# Substitutions in a nanobody against UDP-N-acetylglucosamine kinase

The target, UDP-N-acetylglucosamine kinase from Domibacillus: MDINGLTALFSKKEQHTYLVAIDGGGGAGKSTLARALQQSLSSGAVIVHADDFYALSSRRSSEIGGGWDLKRLEEQVLKPLSQNKPARYERYDWETDQLAEAHDVPAGGFVIVEGCYTMVRPLLPYYHFKIWVESPEELRLERGIERDGEEKRHLWEELWMPAEKVYMREQNPTDSADIVVSGTGGDDLTILSARN

The starting binder, a 121-residue nanobody: EVQLVESGGGLVQAGGSLRLSCAASGRSFSSYDMGWFRQAPGKERTFVARIMWNDGSTYYADSVKGRFTISRDNAKNTVYLQMNSLKPEDTAIYYCAADAGYGSQPGGSYWGQGTQVTVSS

Predicted starting complex, target first:
């Protein structure tokens, strides 16, 4: 199946917002898929990155997804868009550890919400279509180190990937996905599973 | 795991200066974004200053720009906050924080126990 085959599964109504989640472990290939979907959609799509929703450092927790401000993602993005209203969200600024400028997302189009933990159970009802990107752990680690540098290896191995395993075990996000795609491929998508 | 111990707090007159230190132990200090935060009585902990692990870039809350300077000495695993032209509103517990830095995900955040700074008018 190619990207056009994937977008053919979408059931968007004209002038109604269509929310697509893309989740997967770090290094799985989520950003690449999000950009490919955005380019393929004839009406265009807005990508909302979970990276804009890190929690303030003083408010992070060990709960599943607790490094992100998932409440803010819900309130500022998912809730208004699911009601077919424009969203306005504040970007987390790592440099100052504060919320910075706001971004507007118009209603009525495709909105792709991409990032780790976007498919935690409380957020699932907001999405019209849910995609899980799967890649082998060794490949995800290799990609992560290439991006972040060798000095971050201990975080990947000891913090980030173990936390992702807890998420996957406790909430089974792949079971909630409408489609599971391989993040290992080139131009064509490899479908690993799909719901009826 | 990173452990952080702050020092250098105390009582100072308005207009005075203090230098806070934060000694780090544990994992490689040089791979962490280091920061100072403060908590006034009855308020939430707020950002003061940050120094980035990769290029040493510094960032400050608007309320302290031009008065406070963050620096680090990787050889000594120590972060400093030089506080000049102190005001009574700077009175707070000051916390050192280490963060794994901007990367693919939010990193582990480690906090010291804090050091009290009191600025009298």
């Amino acid at each position: 199946m190619d990207i056009n085959g994937l977008t053919a599964l979408f059931s968007k109504k004209e002038q109604h917002t269509y929310l697509v989640a893309i989740d997967g472990g770090g290094g799985a290939g989520k950003s690449t898929l999000a950009r490919a979907l955005q380019q393929s959609l004839s009406s265009g799509a807005v990508i909302v990155h979970a990276d804009d929703f890190y929690a303030l450092s003083s408010r992070r927790s060990s709960e599943i997804g607790g490094g992100w401000d998932l409440k803010r993602l819900e309130e500022q993005v998912l809730k208004p868009l699911s009601q077919n209203k424009p969203a306005r969200y504040e970007r987390y600024d790592w440099e100052t550890d504060q919320l910075a400028e706001a971004h507007d997302v118009p209603a009525g189009g495709f909105v792709i919400v991409e990032g780790c933990y976007t498919m935690v159970r409380p957020l699932l009802p907001y999405y019209h279509f849910k995609i899980w990107v799967e890649s082998p752990e060794e490949l995800r680690l290799e990609r992560g180190i290439e991006r972040d540098g060798e000095e971050k290896r201990h975080l990947w191995e000891e913090l980030w990937m173990p936390a992702e395993k807890v998420y996957m075990r406790e909430q089974n996000p792949t079971d909630s996905a409408d489609i599971v795609v391989s993040g290992t491929g080139g131009d064509d998508l490899t479908i690993l599973s799909a719901r009826n | 795991e990173v452990q952080l111990v702050e020092s250098g707090g105390g009582l100072v007159q308005a207009g005075g200066s203090l230098r806070l230190s934060c000694a780090a132990s544990g994992r490689s200090f040089s791979s962490y974004d280091m920061g100072w935060f403060r908590q006034a009585p009855g308020k939430e902990r707020t950002f003061v200053a940050r120094i980035m692990w990769n290029d040493g870039s510094t960032y400050y809350a608007d309320s302290v720009k031009g008065r406070f300077t963050i620096s680090r000495d990787n050889a000594k695993n120590t972060v400093y906050l030089q506080m000049n032209s102190l005001k009574p509103e700077d009175t707070a517990i000051y916390y050192c924080a280490a963060d794994a830095g901007y990367g693919s995900q939010p990193g582990g955040s480690y906090w010291g126990q804090g050091t009290q700074v009191t600025v009298s008018s």

The site combines target loops bearing Tyr54, Arg60, Trp68 and Trp94 with helical residues between Arg147 and Glu164. Each chain is numbered sequentially, without an antibody scheme. All structures and binding changes here are computed, not measured.

## Round 1: p.Tyr32Asn

Binder Tyr32, in CDR1, only grazes target His154. What happens with a smaller, polar asparagine?

Result: The substitution is predicted to destabilize the complex greatly, and no reliable pose emerges. So faint a contact cannot explain this; the ring may support the nanobody's own loops.

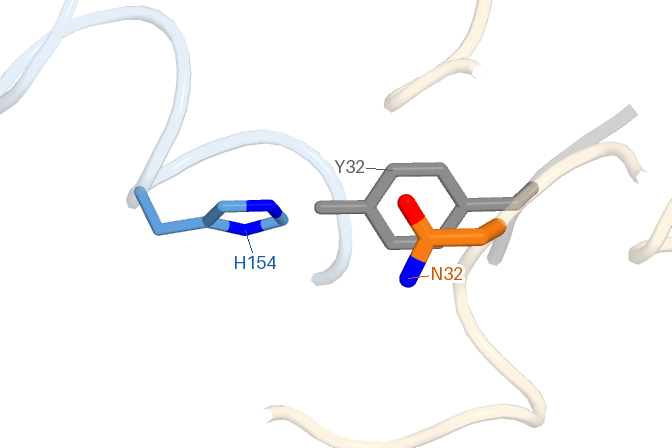
Close-up of p.Tyr32Asn near His154, with the old side chain gray, the new one orange and target residues blue. Dashes in these pictures mark polar contacts in a single prediction; the text goes by what most predictions agree on, which may be fewer bonds.

## Round 2: p.Pro106Trp

In CDR3, Pro106 nestles against target Tyr54, Arg60, Gly67 and Trp68, and its backbone hydrogen-bonds to Trp160. How does tryptophan fare here?

Result: A large destabilization is predicted, with no dependable pose. The bulky indole probably overfills the pocket, and the loop loses proline's rigidity.

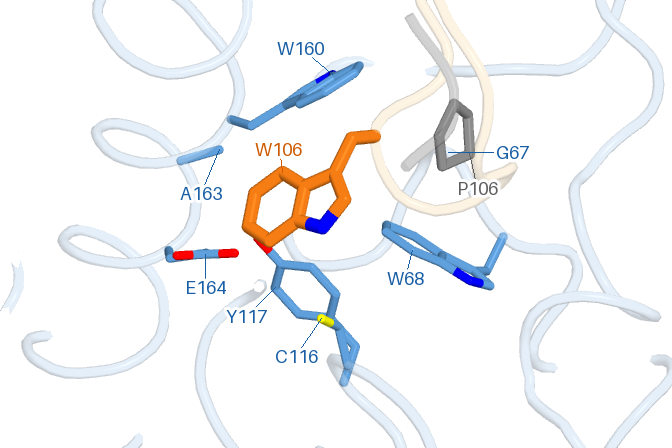
p.Pro106Trp laid onto the earlier design's pose, near target Gly67, Trp68, Trp160 and Glu164.

## Round 3: p.Pro106Phe

What does phenylalanine do in place of the same proline, beside target Tyr54 and Trp68?

Result: It too is predicted to destabilize the complex severely, leaving the pose uncertain. Even in aromatic surroundings, shape seems to matter more than added hydrophobic surface.

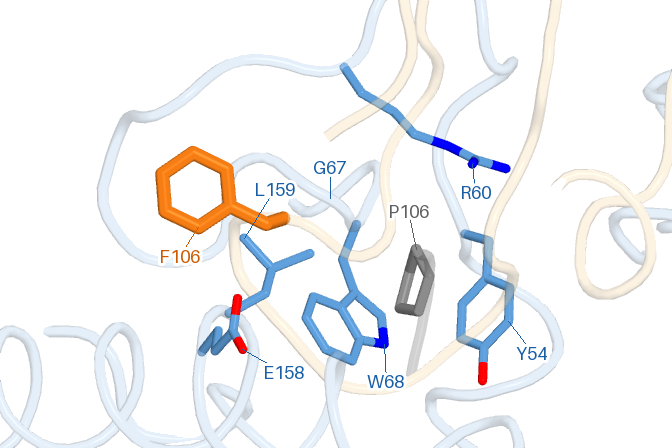
p.Pro106Phe laid onto the earlier design's pose, near target Tyr54, Arg60, Gly67 and Trp68.

## Round 4: p.Pro106Arg

And what if flexible, charged arginine replaces that pocket-bound proline?

Result: The complex is predicted to be destabilized. Arg106 lies outside the original pocket, against target Ser62 and Ala163, and hydrogen-bonds to the Ser62 backbone. Binder Arg50 and Asp99 gain bonds to target Ser57, while binder Tyr59 loses its bond to Glu95. Flexibility may let arginine find another position, without replacing proline's fit.

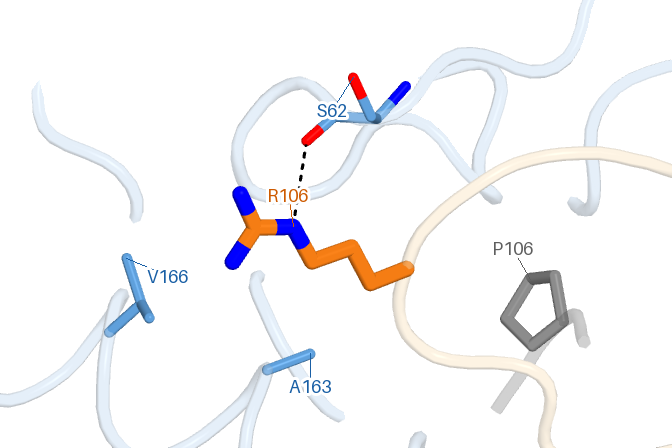
p.Pro106Arg near target Ser62, Ala163 and Val166, with the old binder laid onto the new pose.

## Round 5: p.Arg27Phe

Arg27, in CDR1, rests on target His154 and forms a salt bridge with Glu158. What follows from a neutral aromatic ring?

Result: Phenylalanine is predicted to destabilize the complex. It makes no lasting target contact, suggesting that this edge suits arginine's reach and polarity better.

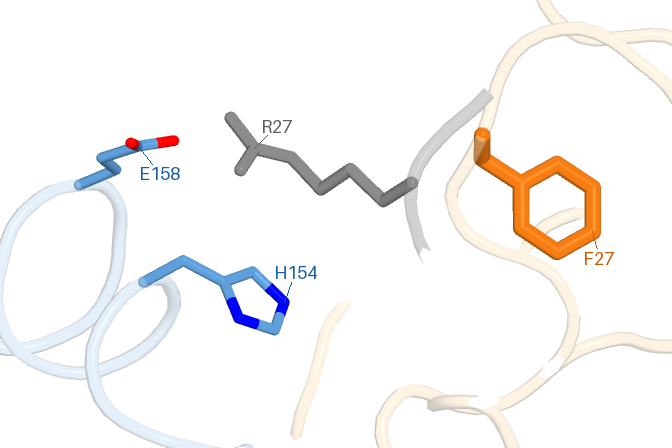
p.Arg27Phe beside target His154 and Glu158.

## Round 6: p.Tyr102Ser

Tyr102, in CDR3, leans on target Tyr54 and Trp94. What is the effect of shrinking it to serine?

Result: This is predicted to stabilize the complex, and the variant becomes the running best. Ser102 still touches Trp94 but leaves Tyr54. Lost packing does not explain a gain, though removing the ring may relieve crowding.

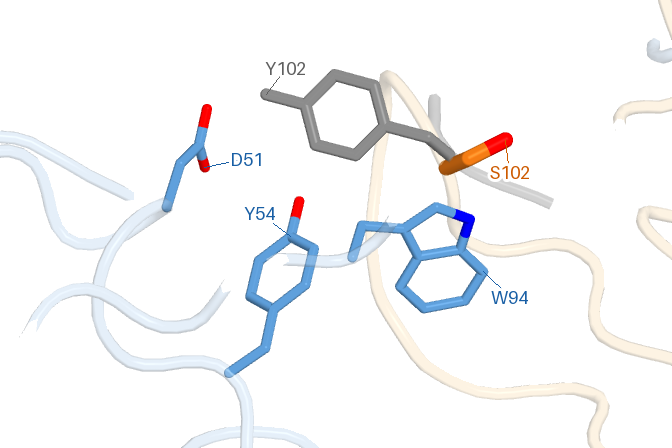
p.Tyr102Ser beside target Asp51, Tyr54 and Trp94.

## Round 7: p.Ser109Val

Ser109, late in CDR3, just brushes target Arg60. How does branched, nonpolar valine compare?

Result: Against the running best, the prediction is a destabilized complex. Val109 meets target Ser57, and hydrogen bonds appear elsewhere, but binder Asp33, Arg50 and Ser102 each lose a contact with target Trp94. Valine may shift the binder away from that tryptophan.

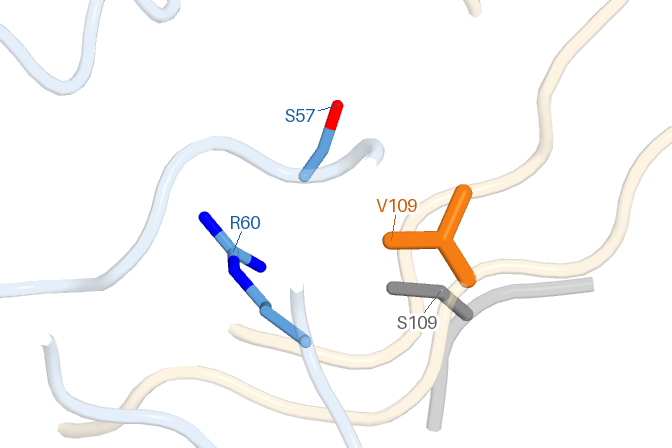
p.Ser109Val beside target Ser57 and Arg60.

## Round 8: p.Asp99Thr

Asp99, in CDR3, forms a salt bridge with target Arg60 and lies against Trp94. What does uncharged threonine do?

Result: It is predicted to destabilize the complex sharply. Thr99 scarcely reaches target Ser57 and Arg60, and binder Asp33 loses its hold on Trp94. The charge pair likely anchors this region, and a new bond from binder Ser109 to the Ser57 backbone does not compensate.

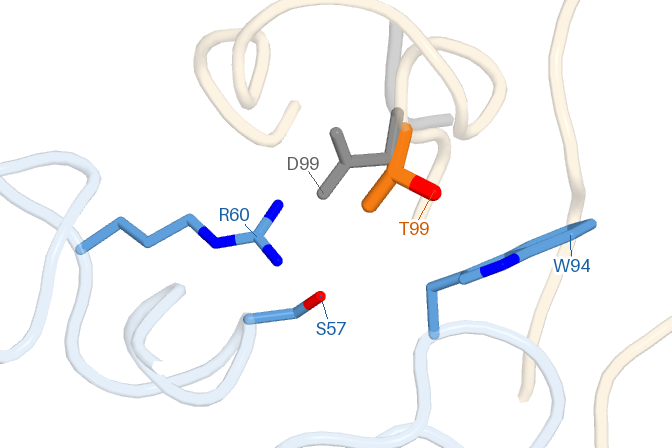
p.Asp99Thr among target Ser57, Arg60 and Trp94.

## Round 9: p.Ser104Gly

Ser104, in CDR3, hydrogen-bonds to target Arg147 and Asp148, touches Trp156 and Trp160, and bonds to Tyr54 through its backbone. What happens without its side chain?

Result: Predicted stability is essentially unchanged, so the running best keeps serine. Gly104 retains only the backbone bond to Tyr54. The hydroxyl's bonds may barely repay the cost of shedding water.

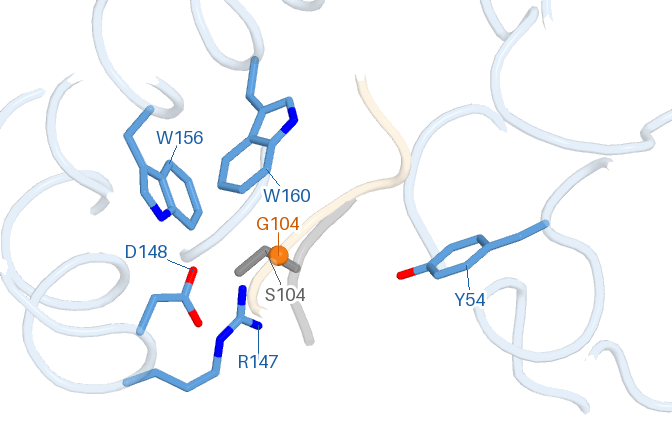
p.Ser104Gly among target Tyr54, Arg147, Asp148, Trp156 and Trp160.

## Round 10: p.Asp55Gly

Asp55, in CDR2, has no persistent target contact. How does glycine compare?

Result: The substitution is predicted to be about neutral and is not kept. Gly55 also stays clear of the target, which probably explains the indifference.

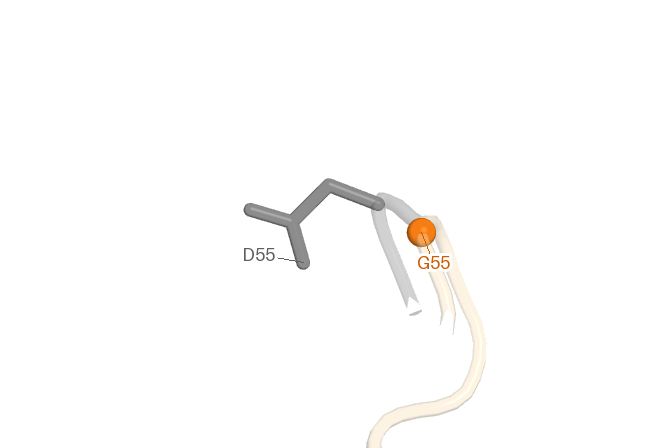
p.Asp55Gly, with no target residue close enough to draw.

## Round 11: p.Ser28Tyr

Ser28, in CDR1, sits against target His154. What comes of a much larger tyrosine?

Result: The complex is predicted to be about as stable as before, and the running best stands. Tyr28 also rests on His154, while binder Asp33 and Met52 lose packing with Trp94. Arg27 loses its salt bridge to target Glu158 as well, so that bridge alone may not explain round 5.

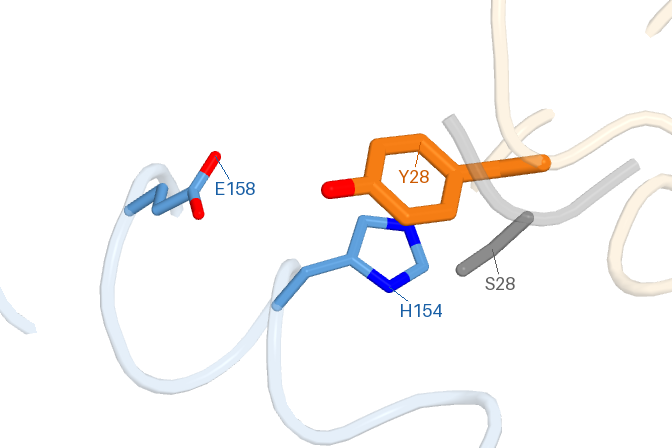
p.Ser28Tyr beside target His154 and Glu158.

## Round 12: p.Arg27Tyr + p.Met52Lys

Arg27 contacts target His154 and Glu158, while Met52, in CDR2, lies against Trp94. How do tyrosine and lysine fare together?

Result: The pair is predicted to destabilize the complex. Tyr27 has no steady partner and Lys52 hardly meets Trp94. Binder Asp33 also lets go of Trp94, and framework Phe37 of target Asp97. Either substitution could be responsible, although Tyr27 echoes the aromatic tried in round 5.

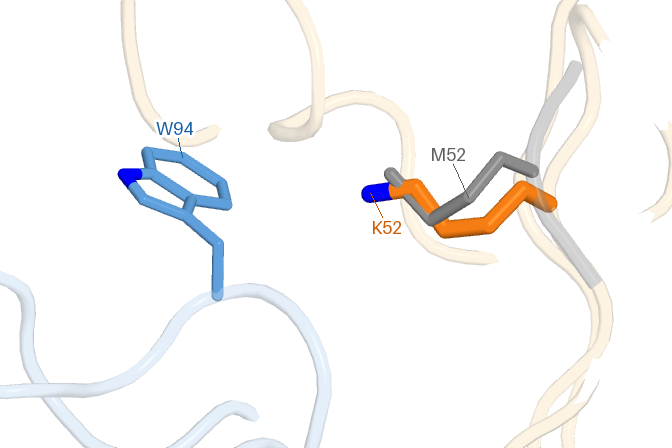
p.Met52Lys beside target Trp94.

## Round 13: p.Gly103Arg

Gly103, in CDR3, only skims target Arg147 and Asp148. What does a long, positive side chain do here?

Result: Arginine is predicted to stabilize the complex and joins Ser102 in the running best. It lies along target Trp94, forms a salt bridge with Glu95 and bonds through its backbone to Tyr54. An aromatic face beside an acid plausibly suits its flat, charged tip. Binder Ser102 gains a hydrogen bond to target Asp148 and Met52 shifts from Trp94 to Glu95, although framework Glu44 loses its salt bridge to target Arg59.

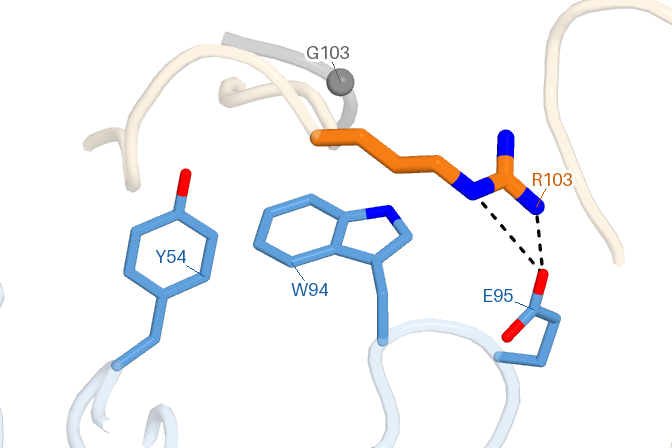
p.Gly103Arg beside target Tyr54, Trp94 and Glu95.

## Round 14: p.Met52Thr

Binder Met52 now rests on target Glu95. What is the effect of a shorter, branched threonine?

Result: A large destabilization of the complex is predicted. Thr52 makes no sustained contact, and binder Asp33 and Arg50 lose their hydrogen bonds to Trp94, despite new contacts elsewhere. Methionine's long, uncharged chain may brace this patch, which would also fit the lysine variant.

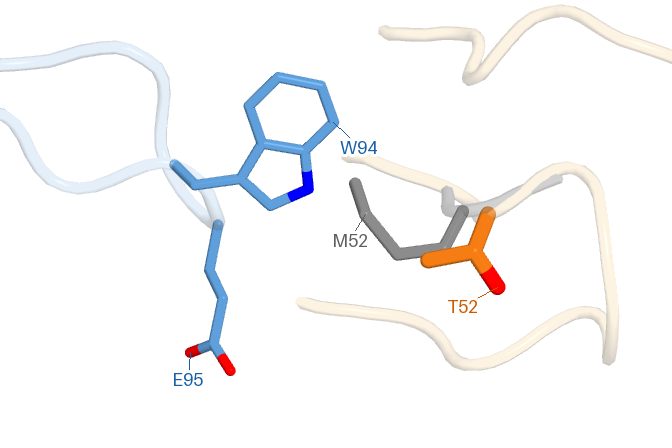
p.Met52Thr beside target Trp94 and Glu95.

## Round 15: p.Ser28Ala + p.Gly107Ala

Ser28 by now barely reaches target His154, and Gly107, in CDR3, lightly touches Arg60, Leu159 and Trp160. What happens when both become alanine?

Result: Together they are predicted to stabilize the complex, and both are kept. Ala28 has no steady contact, while Ala107 adds a faint touch on target Leu155. Its methyl might fill a gap or stiffen the loop, but these contacts explain little, and neither substitution is tested alone.

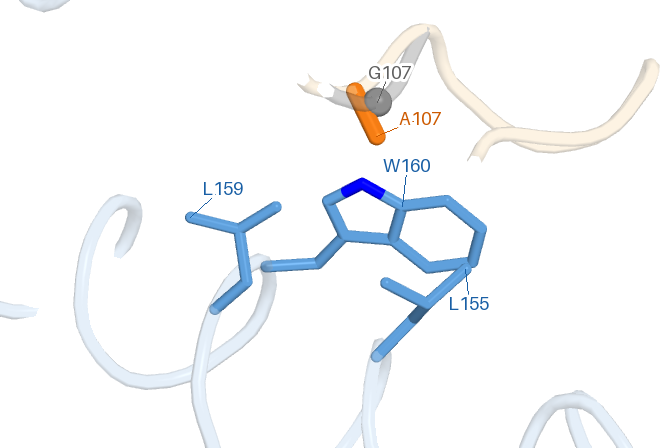
p.Gly107Ala beside target Leu155, Leu159 and Trp160.

## What does this target want from a binder?

The overall best carries p.Ser28Ala + p.Tyr102Ser + p.Gly103Arg + p.Gly107Ala. It is predicted to form a far more stable complex than the starting design, with a confidently modelled interface.

Its sequence: EVQLVESGGGLVQAGGSLRLSCAASGRAFSSYDMGWFRQAPGKERTFVARIMWNDGSTYYADSVKGRFTISRDNAKNTVYLQMNSLKPEDTAIYYCAADAGSRSQPAGSYWGQGTQVTVSS

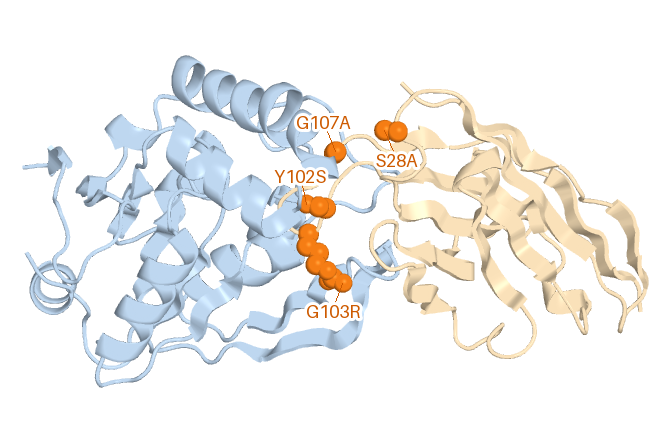
The final complex, with the target pale blue, the binder pale orange and side chains differing from the start as orange spheres.

CDR3 carries much of the interface. The predictions favor an acid at binder position 99 facing target Arg60, small serine at 102, arginine at 103 against Trp94 and Glu95, and compact proline at 106 beside Tyr54 and Trp68. Alanines at 28 and 107 are favored as a pair, while positions 55 and 104 tolerate glycine.

Outside CDR3, the predictions favor keeping Tyr32, Met52 and Arg27, although the last has no steady contact in the final model. Binder Asp33 and Arg50, never substituted, hydrogen-bond to target Trp94, and several destabilized variants lose one or both bonds. The predictions argue against bulk at 106, aromatics at 27, valine at 109, and threonine at 52 or 99.